Tuning a nanobody against the IF5A C-terminal domain

The starting design is a 122-residue nanobody that the model cannot place on its target with confidence. That target is a translation elongation factor IF5A C-terminal domain-containing protein from Amniota. All structures and outcomes here are predicted, and none comes from an experiment.

Target: LGRKSTGRNEFTLICIQDGYLSLLTETGEVREDLKLPEGELGKEIEGKYNAGEDVQVSVMCAMSEEYAVAIKPCK

Starting nanobody: QVQLQESGGGLVQAGGSLRLSCAASGTIYSILGDGWYRQAPGKERELVASIYSGRYTGYADSVKGRFTISRDNAKNTVYLQMNSLKPEDTAVYYCAVRPRGSYRYYNYWDYWGQGTQVTVSS

Predicted complex (target, then binder):
Amino acid sequence: LGRKSTGRNEFTLICIQDGYLSLLTETGEVREDLKLPEGELGKEIEGKYNAGEDVQVSVMCAMSEEYAVAIKPCK
Amino acid sequence: QVQLQESGGGLVQAGGSLRLSCAASGTIYSILGDGWYRQAPGKERELVASIYSGRYTGYADSVKGRFTISRDNAKNTVYLQMNSLKPEDTAVYYCAVRPRGSYRYYNYWDYWGQGTQVTVSS
């Protein structure tokens, strides 16, 4: 359990607009400050969203930065 | 510009139910979501429930299982069904609307109602 890794947070993807993700927590809060990642992960996120699939996006905080690192199926 | 009007508040005994309504009028160009907040005297305003894209809901832990948010798009109205009410739920309840947009903030809401009082007696 190191100081430099603060963990992974899961958010429900509710919208992509202007290259940014609208991400919902279980408590009903939304953040819109994270960009769609570049590369294959971003293409996968956008592709599933455009296909109408419900997705969760894992966000990792590292070195005072936050970024999407994975997709999980929504339950 | 958007005008939000809450209704449905009042006095109810513990264990009772109320349904709050928030009717929106005016021009709403692109809505991401609707929310209900509450503020008791001397306390900070807190998010109670939210609904995004008409289907993704979220609830504060203190109300899960008791409160339900829903939206009627035809009436441009959002509802908060409050069951099993407790004295701790006593507060002014505000509705809020979040427009769609690329903002860099958590829990940003552009439009707010004036509030409706809910009082739960023991």

Numbering runs sequentially along each chain, without an antibody scheme. Every swap is in the nanobody, and each variant is compared with the template, the best design so far.

The variant p.Leu32Gln/p.Asn107His, in CDR1 and CDR3, is computed to be unfavorable. Neither it nor the template docks convincingly, so contacts cannot say why.

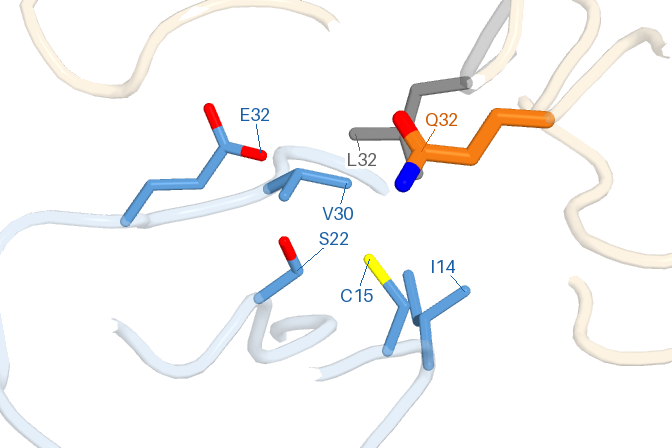
The p.Leu32Gln swap near target Ile14 and Cys15, with the old side chain gray, the new one orange and target residues blue. Only one of the repeated predictions is pictured each time, with dashes for its possible hydrogen bonds; the text follows the consensus of the predictions, so the two can differ.

With p.Tyr52Phe/p.Pro99Leu, in CDR2 and CDR3, predicted affinity is essentially unchanged. The pose remains uncertain, and the template stays.

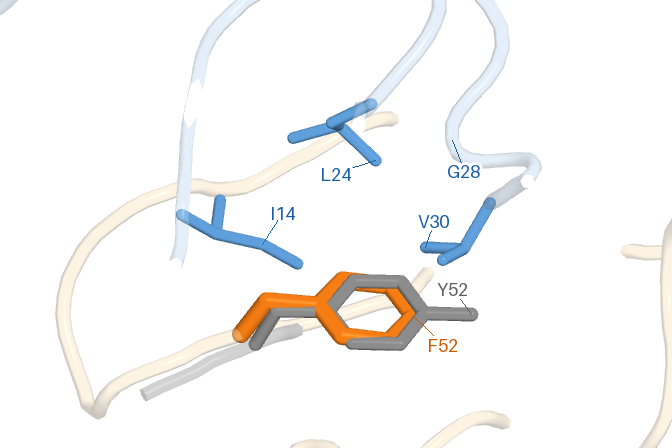
The p.Tyr52Phe swap with target Ile14, Leu24 and Val30.

For p.Tyr52Phe/p.Ser53Arg/p.Tyr106Trp, predicted affinity rises sharply, and a defined pose appears. Phe52 sits against target Ile14, Leu24 and Val30, a nonpolar strand surface suited to a bare ring. Neighboring Arg53 rests on Ile14 and hydrogen-bonds to its backbone. In CDR3, Trp106 spreads over target Phe11, Thr25, Glu29, Val30 and Arg31. Phe52 brought no gain beside Leu99, so the other swaps probably matter, and all three enter the template.

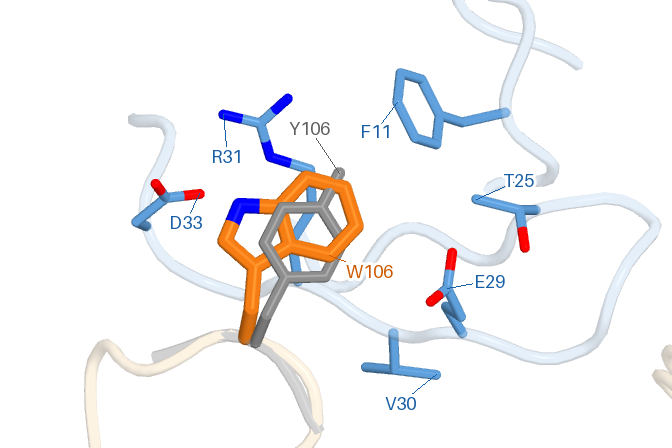
The p.Tyr106Trp swap with target Phe11, Thr25 and Glu29 to Arg31.

The CDR3 pair p.Arg98Asp/p.Asn107Tyr is strongly disfavored by the calculation, and the pose is lost. Arg98 had a salt bridge with target Glu32, which aspartate would likely repel. Asn107 had hydrogen bonds to target Glu29 and the Val30 backbone, which a bulky ring may be unable to reproduce.

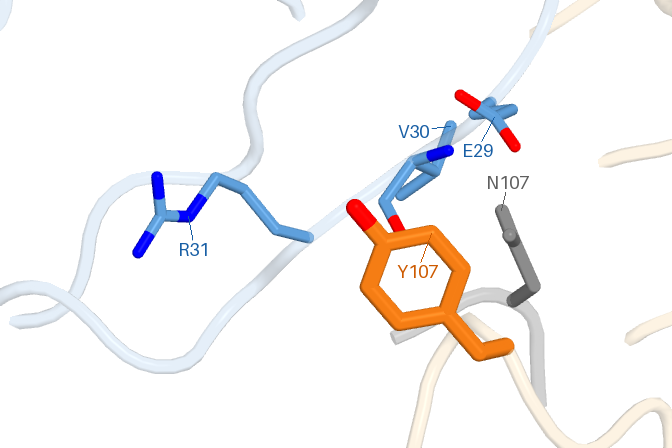
The p.Asn107Tyr swap laid onto the template's pose, beside target Glu29, Val30 and Arg31.

Predicted affinity rises with p.Tyr56Leu/p.Arg98Lys, which becomes the template. In CDR2, leucine keeps the tyrosine's contact with target Thr12 and Ile14 but gives up its hydrogen bond to Asp54. Lys98 preserves the Glu32 salt bridge while leaving Val30, and the binder's Leu32 gains contact with target Cys15. Which swap helps is unresolved.

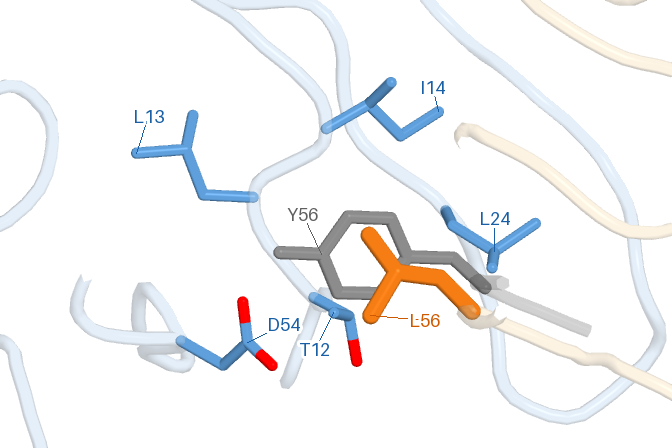
The p.Tyr56Leu swap with target Thr12, Ile14 and Asp54.

In CDR2, p.Ser50Tyr/p.Arg53Glu is computed to be highly unfavorable, leaving no reliable pose. Ser50 lay against target Gly28 and hydrogen-bonded to its backbone, a close fit that tyrosine may crowd. Glutamate replaces the arginine bonded to the Ile14 backbone and brings negative charge near target Asp54.

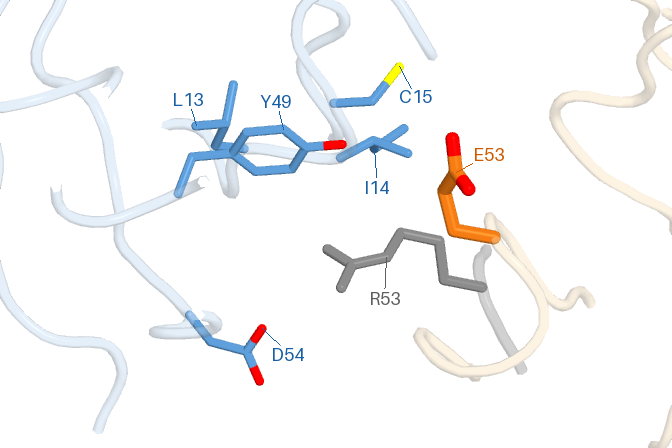
The p.Arg53Glu swap with target Ile14, Cys15 and Asp54.

The calculation favors p.Arg55His/p.Tyr105Gly, and both swaps are carried forward. In CDR2, His55 trades a salt bridge with target Asp54 for a hydrogen bond. In CDR3, Tyr105 only grazed target Val30 to Glu32, whereas Gly105 bonds backbone to backbone with Glu32. Shedding the ring plausibly lets the main chains meet.

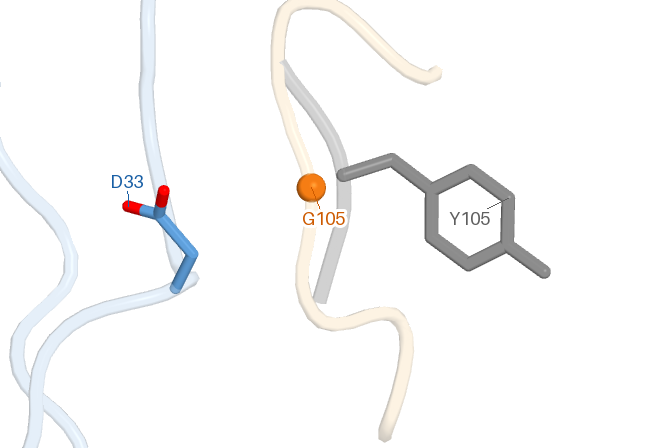
The p.Tyr105Gly swap beside target Asp33.

With p.Leu56Tyr/p.Pro99Asp/p.Trp106Tyr, predicted affinity falls steeply. Tyr56 recovers its hydrogen bond to target Asp54, but the binder's Arg53 and His55 lose their links to that residue. Tyr106 gains a hydrogen bond to target Glu29 yet misses Phe11, which tryptophan reached. Neither residue at position 99 holds a lasting contact.

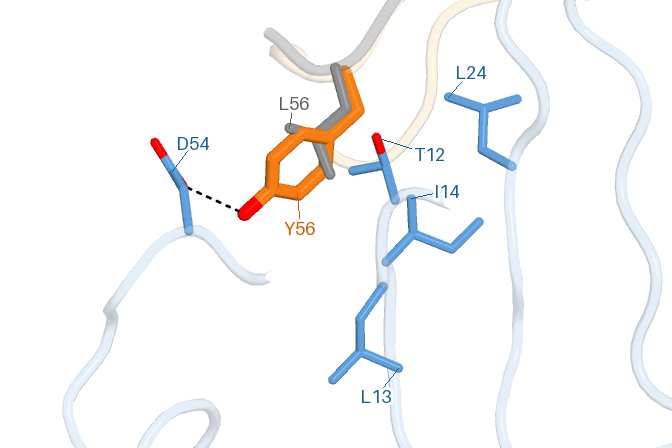
The p.Leu56Tyr swap with target Thr12, Ile14 and Asp54.

The pair p.Arg53Asn/p.Arg104Leu is computed to be roughly neutral and is not kept. Asn53 hydrogen-bonds to the target Ile14 backbone but lacks the Asp54 salt bridge. In CDR3, Arg104 paired with target Asp18 and lay against Tyr20, while leucine moves to Glu32. The binder's Lys98 loses its salt bridge as Ser102 and Tyr108 find new contacts, so gains and losses may cancel.

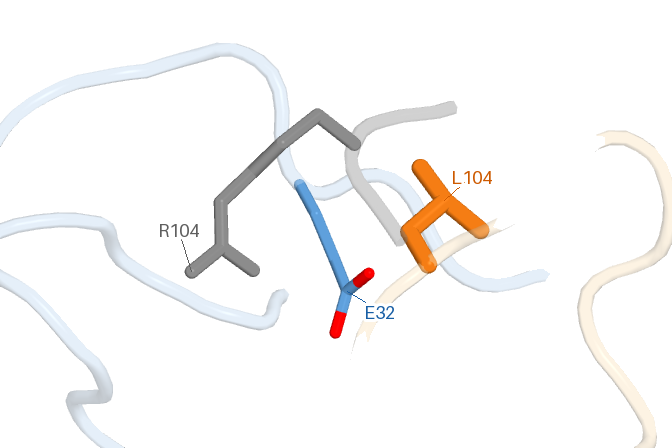
The p.Arg104Leu swap near target Glu32, with the template laid onto the variant's pose.

The calculation heavily disfavors p.Leu32Pro/p.Tyr59Met, which has no dependable pose. Leu32 covered target Ile14 and Cys15, and proline could both shrink that contact and distort CDR1. In CDR2, Tyr59 bonded to target Glu26 through the backbone, which methionine could in principle also do.

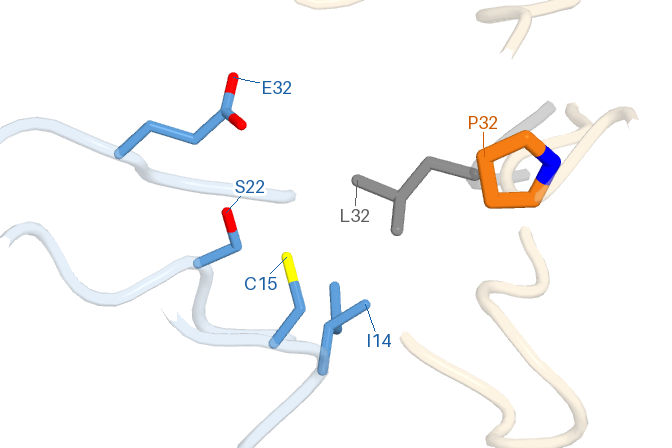
The p.Leu32Pro swap laid onto the template's pose, near target Ile14 and Cys15.

For p.Gly58Thr/p.Arg100Ala, predicted affinity falls a long way. Gly58 in CDR2 skimmed target Thr25 to Gly28. Threonine presses on Thr27 and Gly28, while the binder's Ser50 and framework Leu47 lose hold of Gly28 and Glu29, suggesting that added bulk pries this region apart. In CDR3, Ala100 only brushes the target Cys15 that arginine lay against.

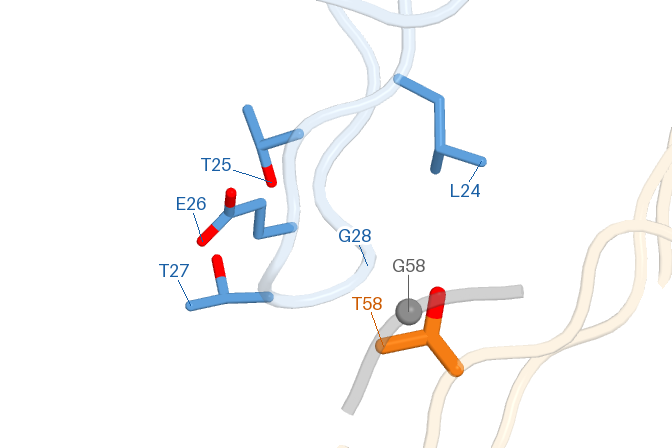
The p.Gly58Thr swap with target Leu24 to Gly28.

The variant p.Leu32Phe/p.Gly58Ala/p.Arg104His is computed to be very unfavorable. Phe32 meets the same target residues as leucine, and His104 gives up Asp18 and Tyr20. Ala58 reaches target Leu24, but Ser50 again loses its packing against Gly28, and the binder's links to Glu26 through Tyr59 and to Glu32 through Lys98 break. Even a methyl group may be too much at position 58.

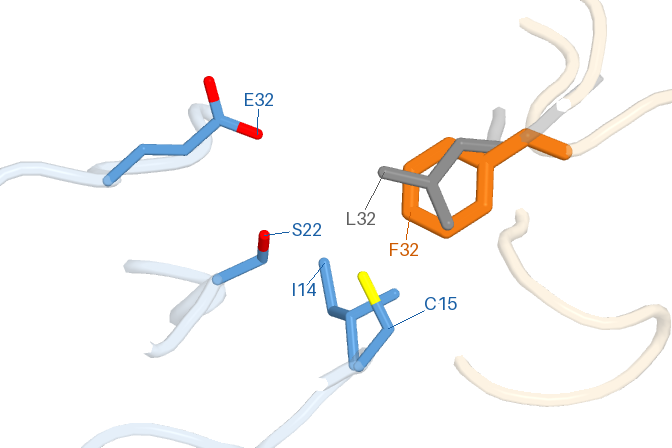
The p.Leu32Phe swap with target Ile14 and Cys15.

Predicted affinity rises with p.Tyr59Arg/p.Pro99Leu, and it becomes the template. Arg59 keeps the backbone bond to target Glu26, and Leu99, like proline, makes no persistent contact. The contacts do not explain the gain, though a positive charge might suit this acidic surface.

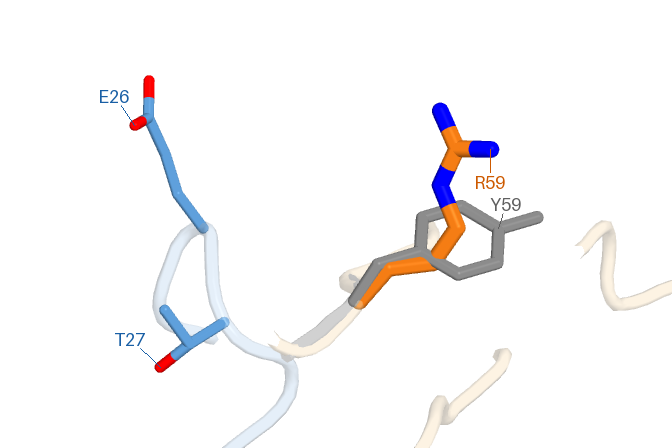
The p.Tyr59Arg swap with target Glu26 and Thr27.

The CDR2 combination p.Arg53Asp/p.Leu56Tyr/p.Arg59Tyr is disfavored by the calculation. Asp53 scarcely reaches target Ile14 and loses both the backbone hydrogen bond and the Asp54 salt bridge. Tyr56 again bonds to Asp54 while His55 lets go, hinting that they compete. Tyr59 retains the Glu26 backbone bond.

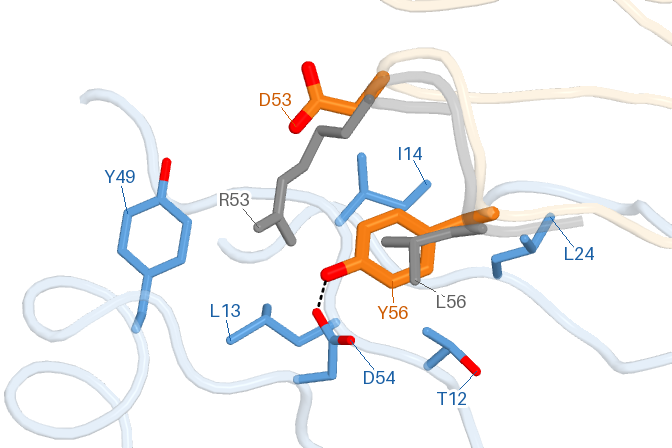
The p.Leu56Tyr and p.Arg53Asp swaps with target Thr12, Ile14 and Asp54.

With p.Leu56His/p.Trp106Tyr, predicted affinity falls markedly. His56 adds a hydrogen bond to target Asp54, but Tyr106 keeps only Arg31, abandoning Phe11 and Glu29. The binder's Leu32 also slips off Ile14, and Arg53 loses its bond to that residue's backbone. Both returns to Tyr106 suggest that the larger ring matters, though neither isolates it.

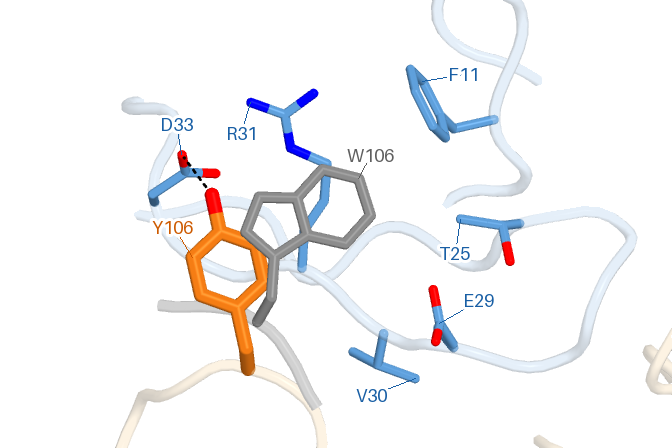
The p.Trp106Tyr swap with target Phe11, Glu29 and Arg31.

The pair p.Phe52Met/p.Asn107Lys is computed to be unfavorable. Met52 touches the same nonpolar patch as phenylalanine. Lys107 keeps the main-chain pairing with target Val30 but loses asparagine's hydrogen bonds to Glu29 and the Val30 backbone, so a complementary charge apparently cannot replace a short, well-placed amide.

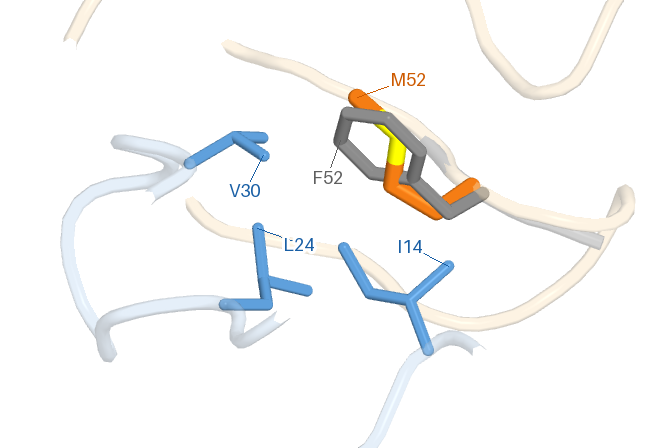
The p.Phe52Met swap with target Ile14, Leu24 and Val30.

The best design overall is the template formed by p.Tyr59Arg/p.Pro99Leu. It has a confidently modelled interface and far higher predicted affinity than the start, and carries p.Tyr52Phe/p.Ser53Arg/p.Arg55His/p.Tyr56Leu/p.Tyr59Arg/p.Arg98Lys/p.Pro99Leu/p.Tyr105Gly/p.Tyr106Trp.

Final nanobody: QVQLQESGGGLVQAGGSLRLSCAASGTIYSILGDGWYRQAPGKERELVASIFRGHLTGRADSVKGRFTISRDNAKNTVYLQMNSLKPEDTAVYYCAVKLRGSYRGWNYWDYWGQGTQVTVSS

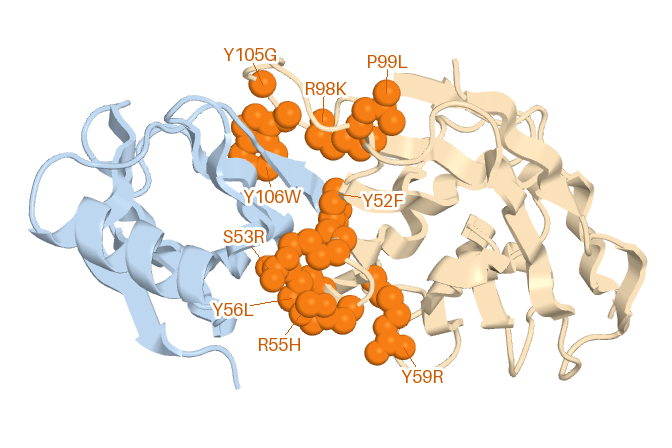
The final complex, with the target pale blue, the nanobody pale orange and side chains that differ from the start as orange spheres.

Because swaps came in groups, the preferences at single positions are inferences. The predictions favor nonpolar cover for the target's strands: binder Leu32 on Ile14 and Cys15, Phe52 on Ile14, Leu24 and Val30, Leu56 on Thr12, and a broad Trp106 reaching Phe11. Around these, they favor positive or hydrogen-bonding partners for the target's acids, with Arg53 and His55 at Asp54, Lys98 at Glu32 and Asn107 at Glu29.

They also favor a close approach to the target's backbone, with small residues at binder positions 50, 58 and 105 and main-chain bonds from 59, 105 and 107. The choices to avoid, on these predictions, are acids at 53 or 98, proline at 32, bulk at 50 or 58, a smaller ring at 106, a longer side chain at 107, and a polar ring at 56, whose extra hydrogen bond never comes with a predicted gain.